# Nanobody variants against a Shewanella rhodanese-like protein

The target was a rhodanese-like domain-containing protein from Shewanella.

Target sequence: MQTMPAVEVELASKAQCREWVCQKCQILDVRGEAEFAADHYPGALNIPLDRLADWARQQNCKAPLVLYCGKGIRAQMGINQLRDLGFTQLANGGSLAQLKETLG

Starting nanobody, numbered sequentially rather than by an antibody scheme: QVQLVESGGGLVQAGGSLRLSCVVSGSSFSRVLFGWYRQAPGKQRELVAAITSGDLTLYVDSVKGRFTISKDNAKKTVYLQMNSLKPEDTADYFCNLEDNDYPPLDVWGQGTQVTVSS

All structures and outcomes below reflect a computed view of the interface, and none was measured in a laboratory.

## Contacts around target I73 and M77

The first variant changed L to K at position 58 of the starting nanobody, which served as the initial reference. This CDR2 leucine lay against target I73, Q76 and M77. The predicted verdict for binding was impairment. K58 kept M77 and hydrogen-bonded to the backbone of target E8, but left I73 and Q76. A flexible, charged side chain probably covered this largely nonpolar patch poorly.

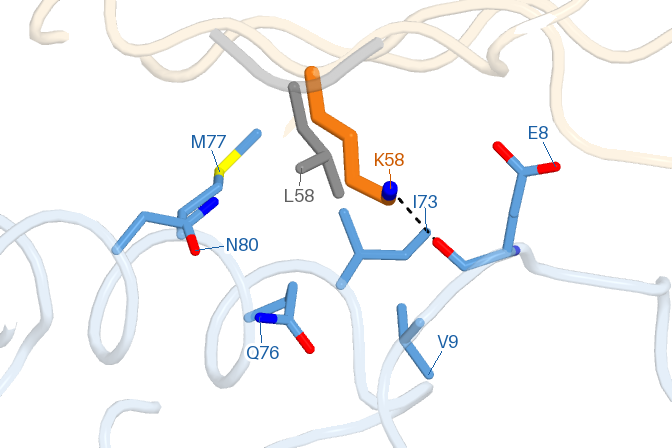
L to K at position 58, with the old side chain in gray, the new one in orange, and target residues including E8, I73, Q76 and M77 in blue. The close-ups each come from a single predicted structure, whose polar contacts are dashed; the text counts only contacts that most of the models share.

The mutation L to N at position 33 replaced a CDR1 leucine resting on target I73 and M77. Modelled affinity was classed as compromised. N33 only grazed target R74, and the salt bridge from binder E98 to target K71 disappeared. A polar amide was likely a poor substitute for leucine beside two hydrophobic side chains.

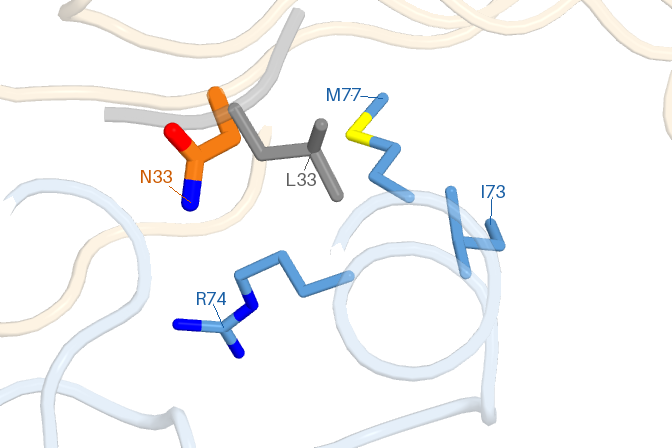
L to N at position 33, with target I73, R74 and M77.

One variant combined L to S at position 33, L to I at position 58 and N to S at position 100. Both leucines contacted target I73 and M77, while N100 in CDR3 hydrogen-bonded to target R74. Predicted affinity fell sharply. The nanobody could not be placed reliably, so no new contacts could be assigned. Lost hydrophobic bulk at position 33 was a plausible contributor, though not an isolated one.

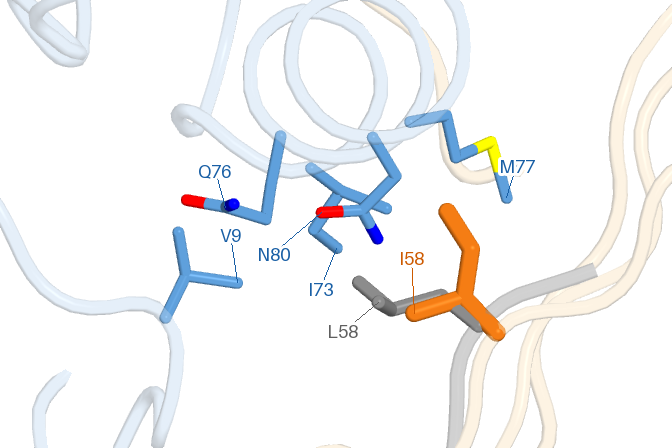
L to I at position 58, with the variant superimposed on the earlier pose beside target I73, Q76 and M77.

L to H at position 33 was paired with N to G at position 100, again replacing a leucine on target I73 and M77 and an asparagine bonded to target R74. The computed effect on binding was unfavorable. H33 lay against R74 and hydrogen-bonded to it, while G100 scarcely reached target E35. The new bond apparently could not offset the contacts surrendered at both positions.

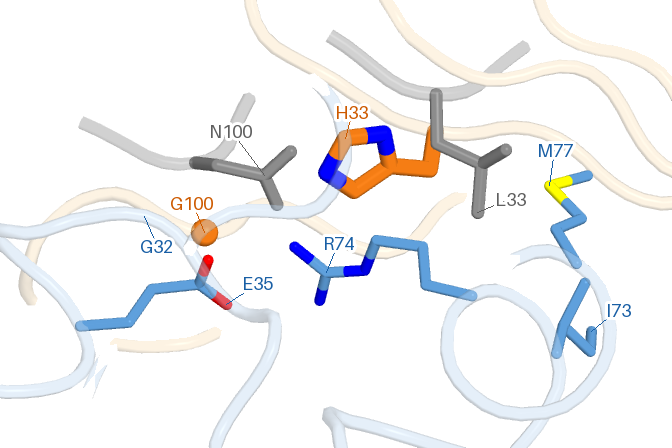
L to H at position 33 and N to G at position 100, with target E35, I73, R74 and M77.

## The surface around target L49 and D50

The mutation T to F at position 52 replaced a CDR2 threonine that touched only target M77. The variant was expected to bind more strongly than the reference, and took its place. F52 spanned target L49, D50, R74 and M77, and binder L33 gained contact with R74. The ring probably filled space that threonine had left open, outweighing a lost salt bridge between binder E98 and target K71.

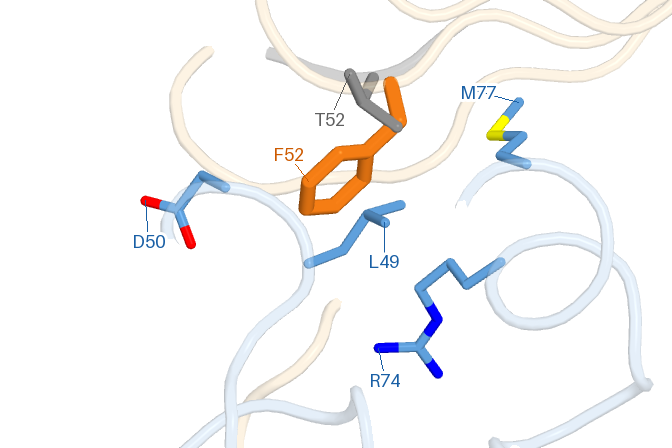
T to F at position 52, with target L49, D50, R74 and M77.

Next, F to L at position 52 exchanged the ring lying across target L49, D50, R74 and M77 for a branched chain. The predicted verdict was severe impairment of binding. L52 retained only L49, and binder L33 withdrew from target R74. Hydrophobicity alone therefore seemed insufficient without the reach and flat face of phenylalanine.

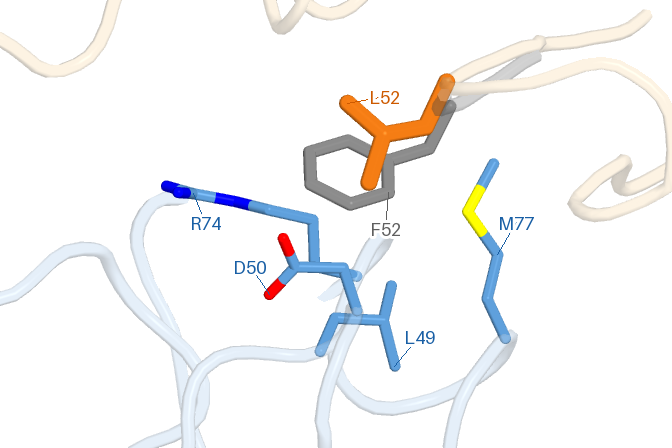
F to L at position 52, with target L49, D50, R74 and M77.

Another variant carried L to A at position 33, F to D at position 52 and L to F at position 58. The old residues all met target M77 and together covered target L49, D50, I73, R74 and Q76. Modelled affinity was heavily compromised. In a shifted pose, A33 kept only R74, D52 kept L49 and M77, and F58 extended to target N80. Binder R31 and D106 lost their salt bridges. Reduced hydrophobic coverage and an acid placed near target D50 may both have contributed.

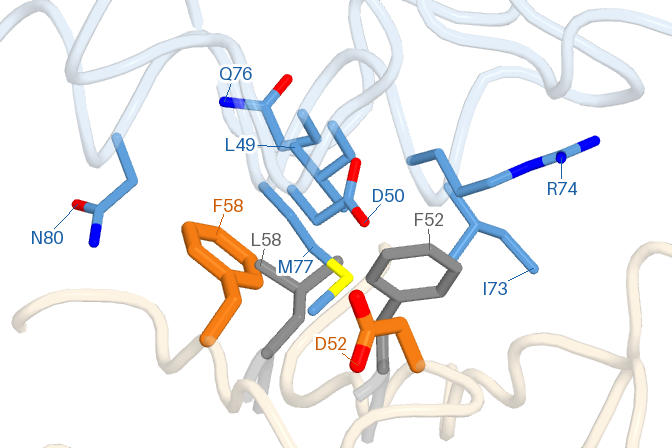
L to F at position 58 and F to D at position 52, with target L49, D50, Q76, M77 and N80.

R to L at position 31, L to A at position 56 and Y to D at position 102 were introduced together. In the reference, R31 formed salt bridges with target E33 and D50, L56 touched target L49, and Y102 touched target A38. Predicted affinity went down. L31 met D50 without a charge pair, A56 hardly reached the target, and D102 lay against target A34. The missing salt bridges and thinner packing were likely causes, but their shares could not be separated.

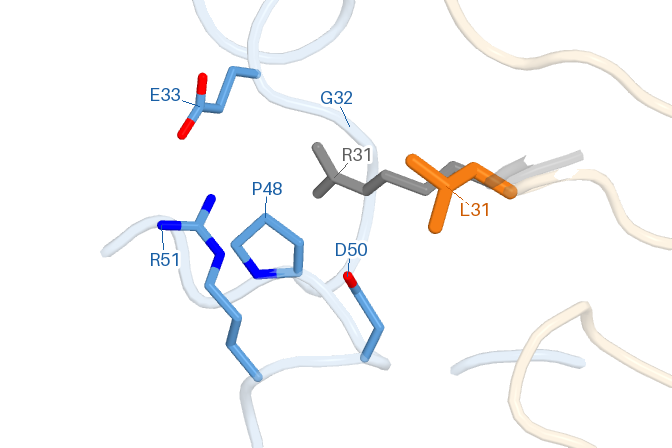
R to L at position 31, with target E33, D50 and R51.

## CDR3 and the target's N-terminal segment

The next variant combined V to T at position 32, N to S at position 100 and P to D at position 104. N100 hydrogen-bonded to target R74, whereas V32 and P104 had no persistent target contact. The computed effect on binding was favorable, and all three mutations entered the reference. S100 preserved the bond, while T32 and D104 still lacked steady partners. Binder E98 regained its salt bridge to target K71, and binder P103 settled on target A38. This suggested an indirect adjustment of the loops, attributable to no single mutation.

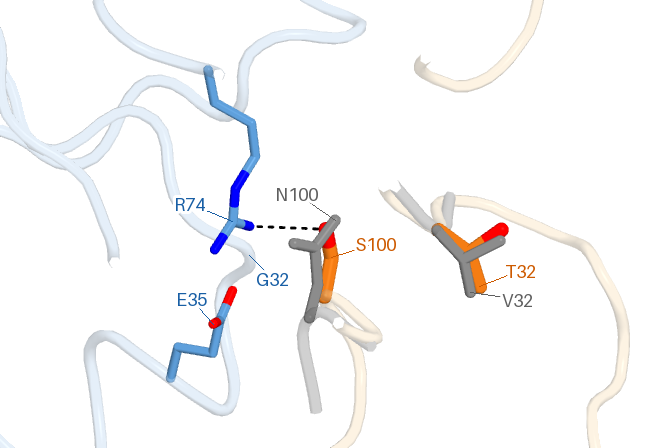
N to S at position 100 and V to T at position 32, with target G32, E35 and R74.

L to H at position 58 was paired with D to E at position 106. L58 now lay on target V9, Q76 and M77, and D106 formed a salt bridge with target K71. Binding was expected to be stronger, and this variant became the reference. H58 kept V9 and M77 and hydrogen-bonded to the backbone of target E8, while E106 maintained the salt bridge. In the framework, Y37 bonded to target K71 as binder N96 released it, and Q44 engaged target M4 and A6. Either mutation could have been responsible. The E8 bond alone was an unlikely explanation, since K58 had also formed it.

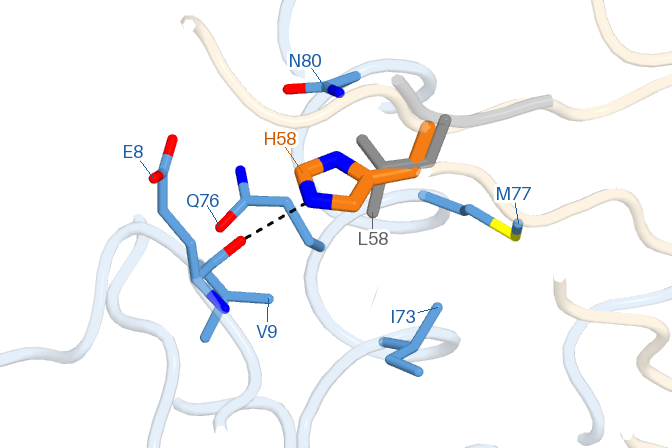
L to H at position 58, with target E8, V9, Q76 and M77.

## The CDR1 and CDR2 face

The mutation I to Y at position 51 altered a CDR2 residue that only brushed target M77. The predicted verdict was essentially no change in binding, and isoleucine was retained. Y51 made equally marginal contact, suggesting that extra bulk here did little to engage the target.

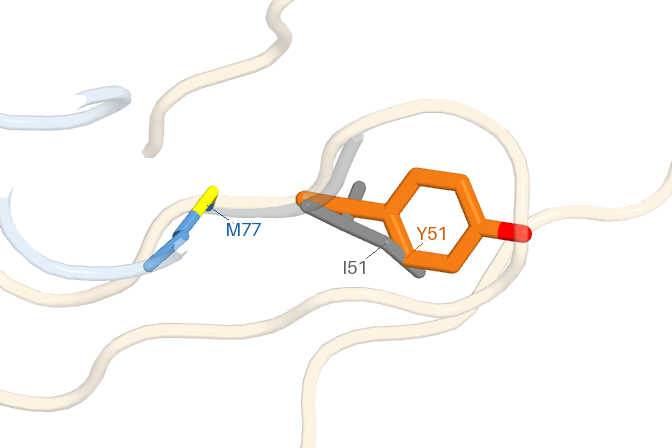
I to Y at position 51, with target M77.

R to T at position 31, A to Y at position 50 and L to M at position 56 came together. R31 paired with target E33 and D50, A50 skimmed target I73 and M77, and L56 covered target L49, M77 and Q81. Modelled affinity was classed as severely compromised. The pose moved, with T31 contacting target G32 and R74, Y50 meeting target V7, and M56 losing Q81. Hydrogen bonds from binder Y37 and Q44 also disappeared. Removing the arginine's charge and inserting a large ring may both have displaced the nanobody.

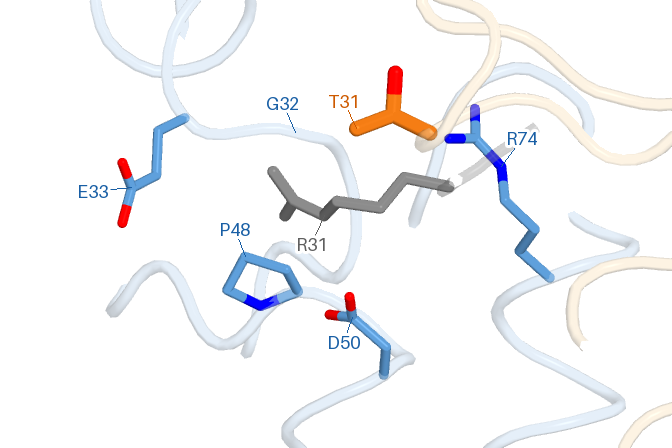
R to T at position 31, with target G32, E33, D50 and R74.

H to W at position 58 replaced the histidine that bonded to the target E8 backbone and touched target V9 and M77. Predicted affinity declined. W58 covered target V9, Q76 and M77, but both it and binder D61 lacked the earlier hydrogen bonds to E8, and binder E46 came close to that like-charged residue. The larger ring probably disturbed the fit along the target's N-terminal segment.

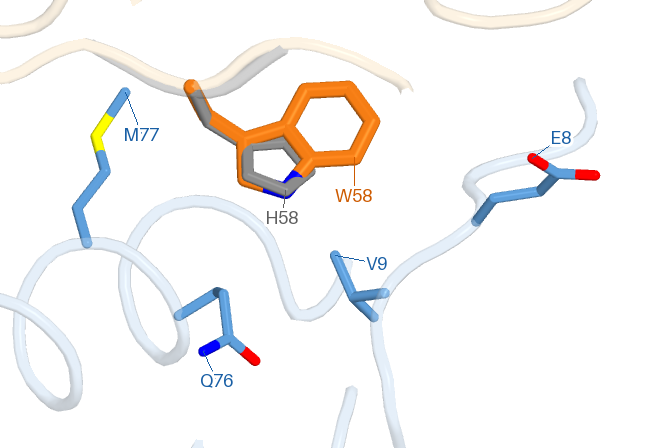
H to W at position 58, with target E8, V9, Q76 and M77.

L to W at position 33 was combined with L to E at position 56. L33 lay against target I73, R74 and M77, and L56 against target L49, M77 and Q81. The computed effect on binding was strongly unfavorable. As the pose shifted, W33 traded I73 for L49, E56 held no lasting contact, and binder R31 lost its salt bridges. Excess bulk at one site and charge at a mostly nonpolar one were both plausible causes.

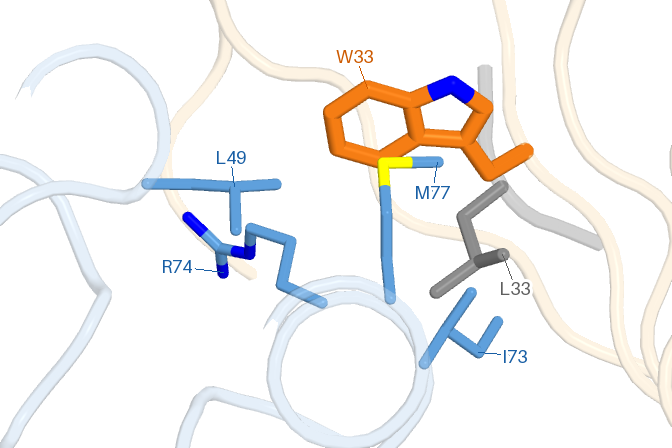
L to W at position 33, with the old binder superimposed on the new pose beside target L49, I73, R74 and M77.

## Contacts around target K71, R74 and E35

F to W at position 52 accompanied N to R at position 96. F52 spanned target L49, D50, R74 and M77, while N96 in CDR3 only just reached target K71. The variant was expected to bind far more weakly than the reference. W52 lost D50, R96 pressed a positive charge against K71, and binder Y37 lost its hydrogen bond to that lysine. Repulsion was a likely contributor, although a poor tryptophan fit could not be excluded.

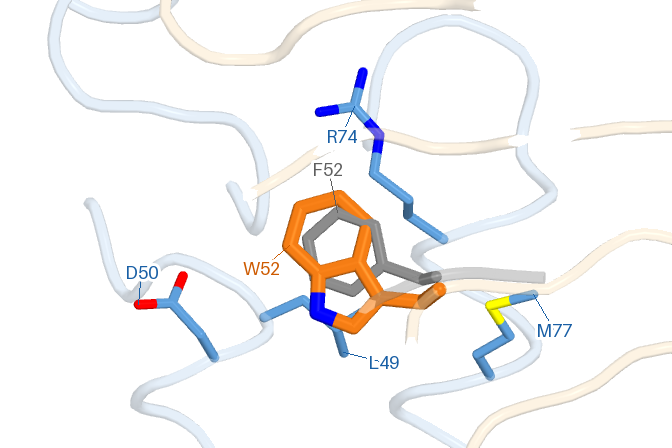
F to W at position 52, with target L49, D50, R74 and M77.

E to D at position 98 shortened an acid that formed salt bridges with target K71 and R74. The predicted verdict was no appreciable change in binding, and glutamate was retained. D98 paired with K71 alone, while binder N96 regained a hydrogen bond to it. That bond may have compensated for the lost bridge.

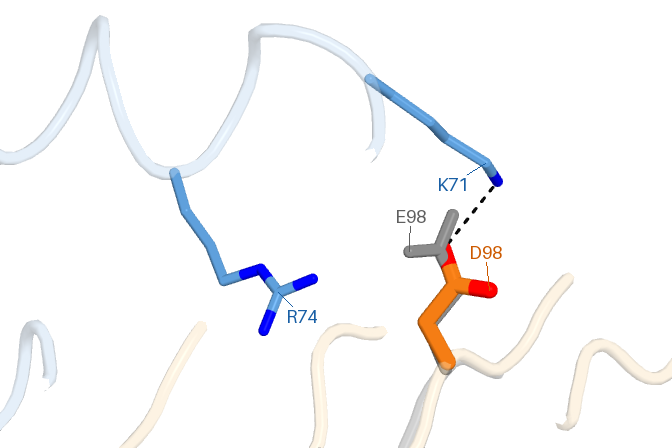
E to D at position 98, with target K71 and R74.

D to P at position 99 replaced a CDR3 residue in glancing contact with target E35. Modelled affinity was essentially unaltered, and the reference stood. P99 likewise only grazed E35, suggesting that this side chain contributed little to the interface.

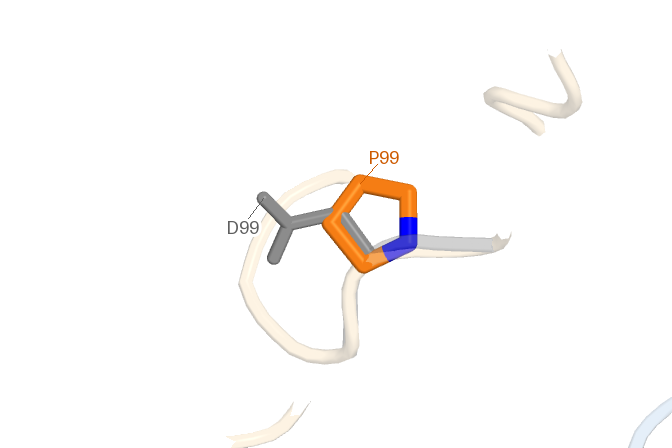
D to P at position 99, with no target residue near enough to be drawn.

## The complete interface

The best design carried V to T at position 32, T to F at position 52, L to H at position 58, N to S at position 100, P to D at position 104 and D to E at position 106. It was predicted to bind far better than the starting nanobody, and its interface was modelled with confidence.

Final sequence: QVQLVESGGGLVQAGGSLRLSCVVSGSSFSRTLFGWYRQAPGKQRELVAAIFSGDLTHYVDSVKGRFTISKDNAKKTVYLQMNSLKPEDTADYFCNLEDSDYPDLEVWGQGTQVTVSS

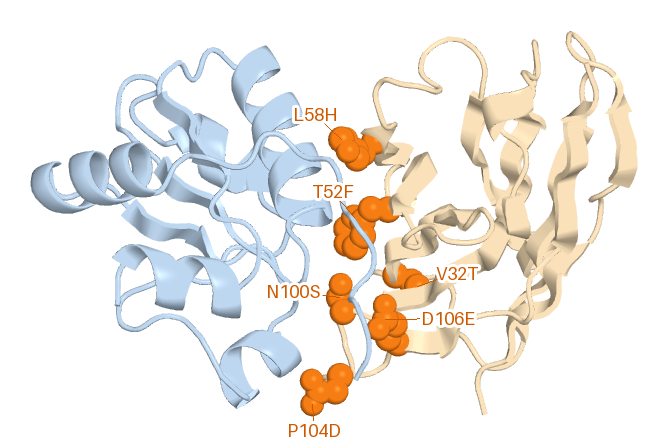
The final complex, with the target in pale blue, the binder in pale orange and side chains that differ from the start as orange spheres.

The predictions favored a hydrophobic center around target L49, I73 and M77, built from binder L33, F52 and L56. Phenylalanine at position 52 had the clearest support from single mutations. At position 58, histidine combined packing with a backbone hydrogen bond, although its gain was seen only alongside E106.

Around this center, the preferred designs matched the target's charges. Binder R31 faced target E33 and D50, acids at binder positions 98 and 106 faced target K71, and a small polar residue at position 100 bonded to target R74. Framework residues Y37, Q44, R45, L47 and W108 lay along target M4 to V7. Binder positions 51, 98 and 99 tolerated the substitutions tried.

The predictions argued against asparagine at binder position 33, leucine at 52, and lysine or tryptophan at 58. Less certainly, because the mutations came in combination, they also disfavored removing R31, shrinking or enlarging L33, placing aspartate or tryptophan at 52, shortening or charging L56, adding bulk at 50, and setting a positive charge beside target K71.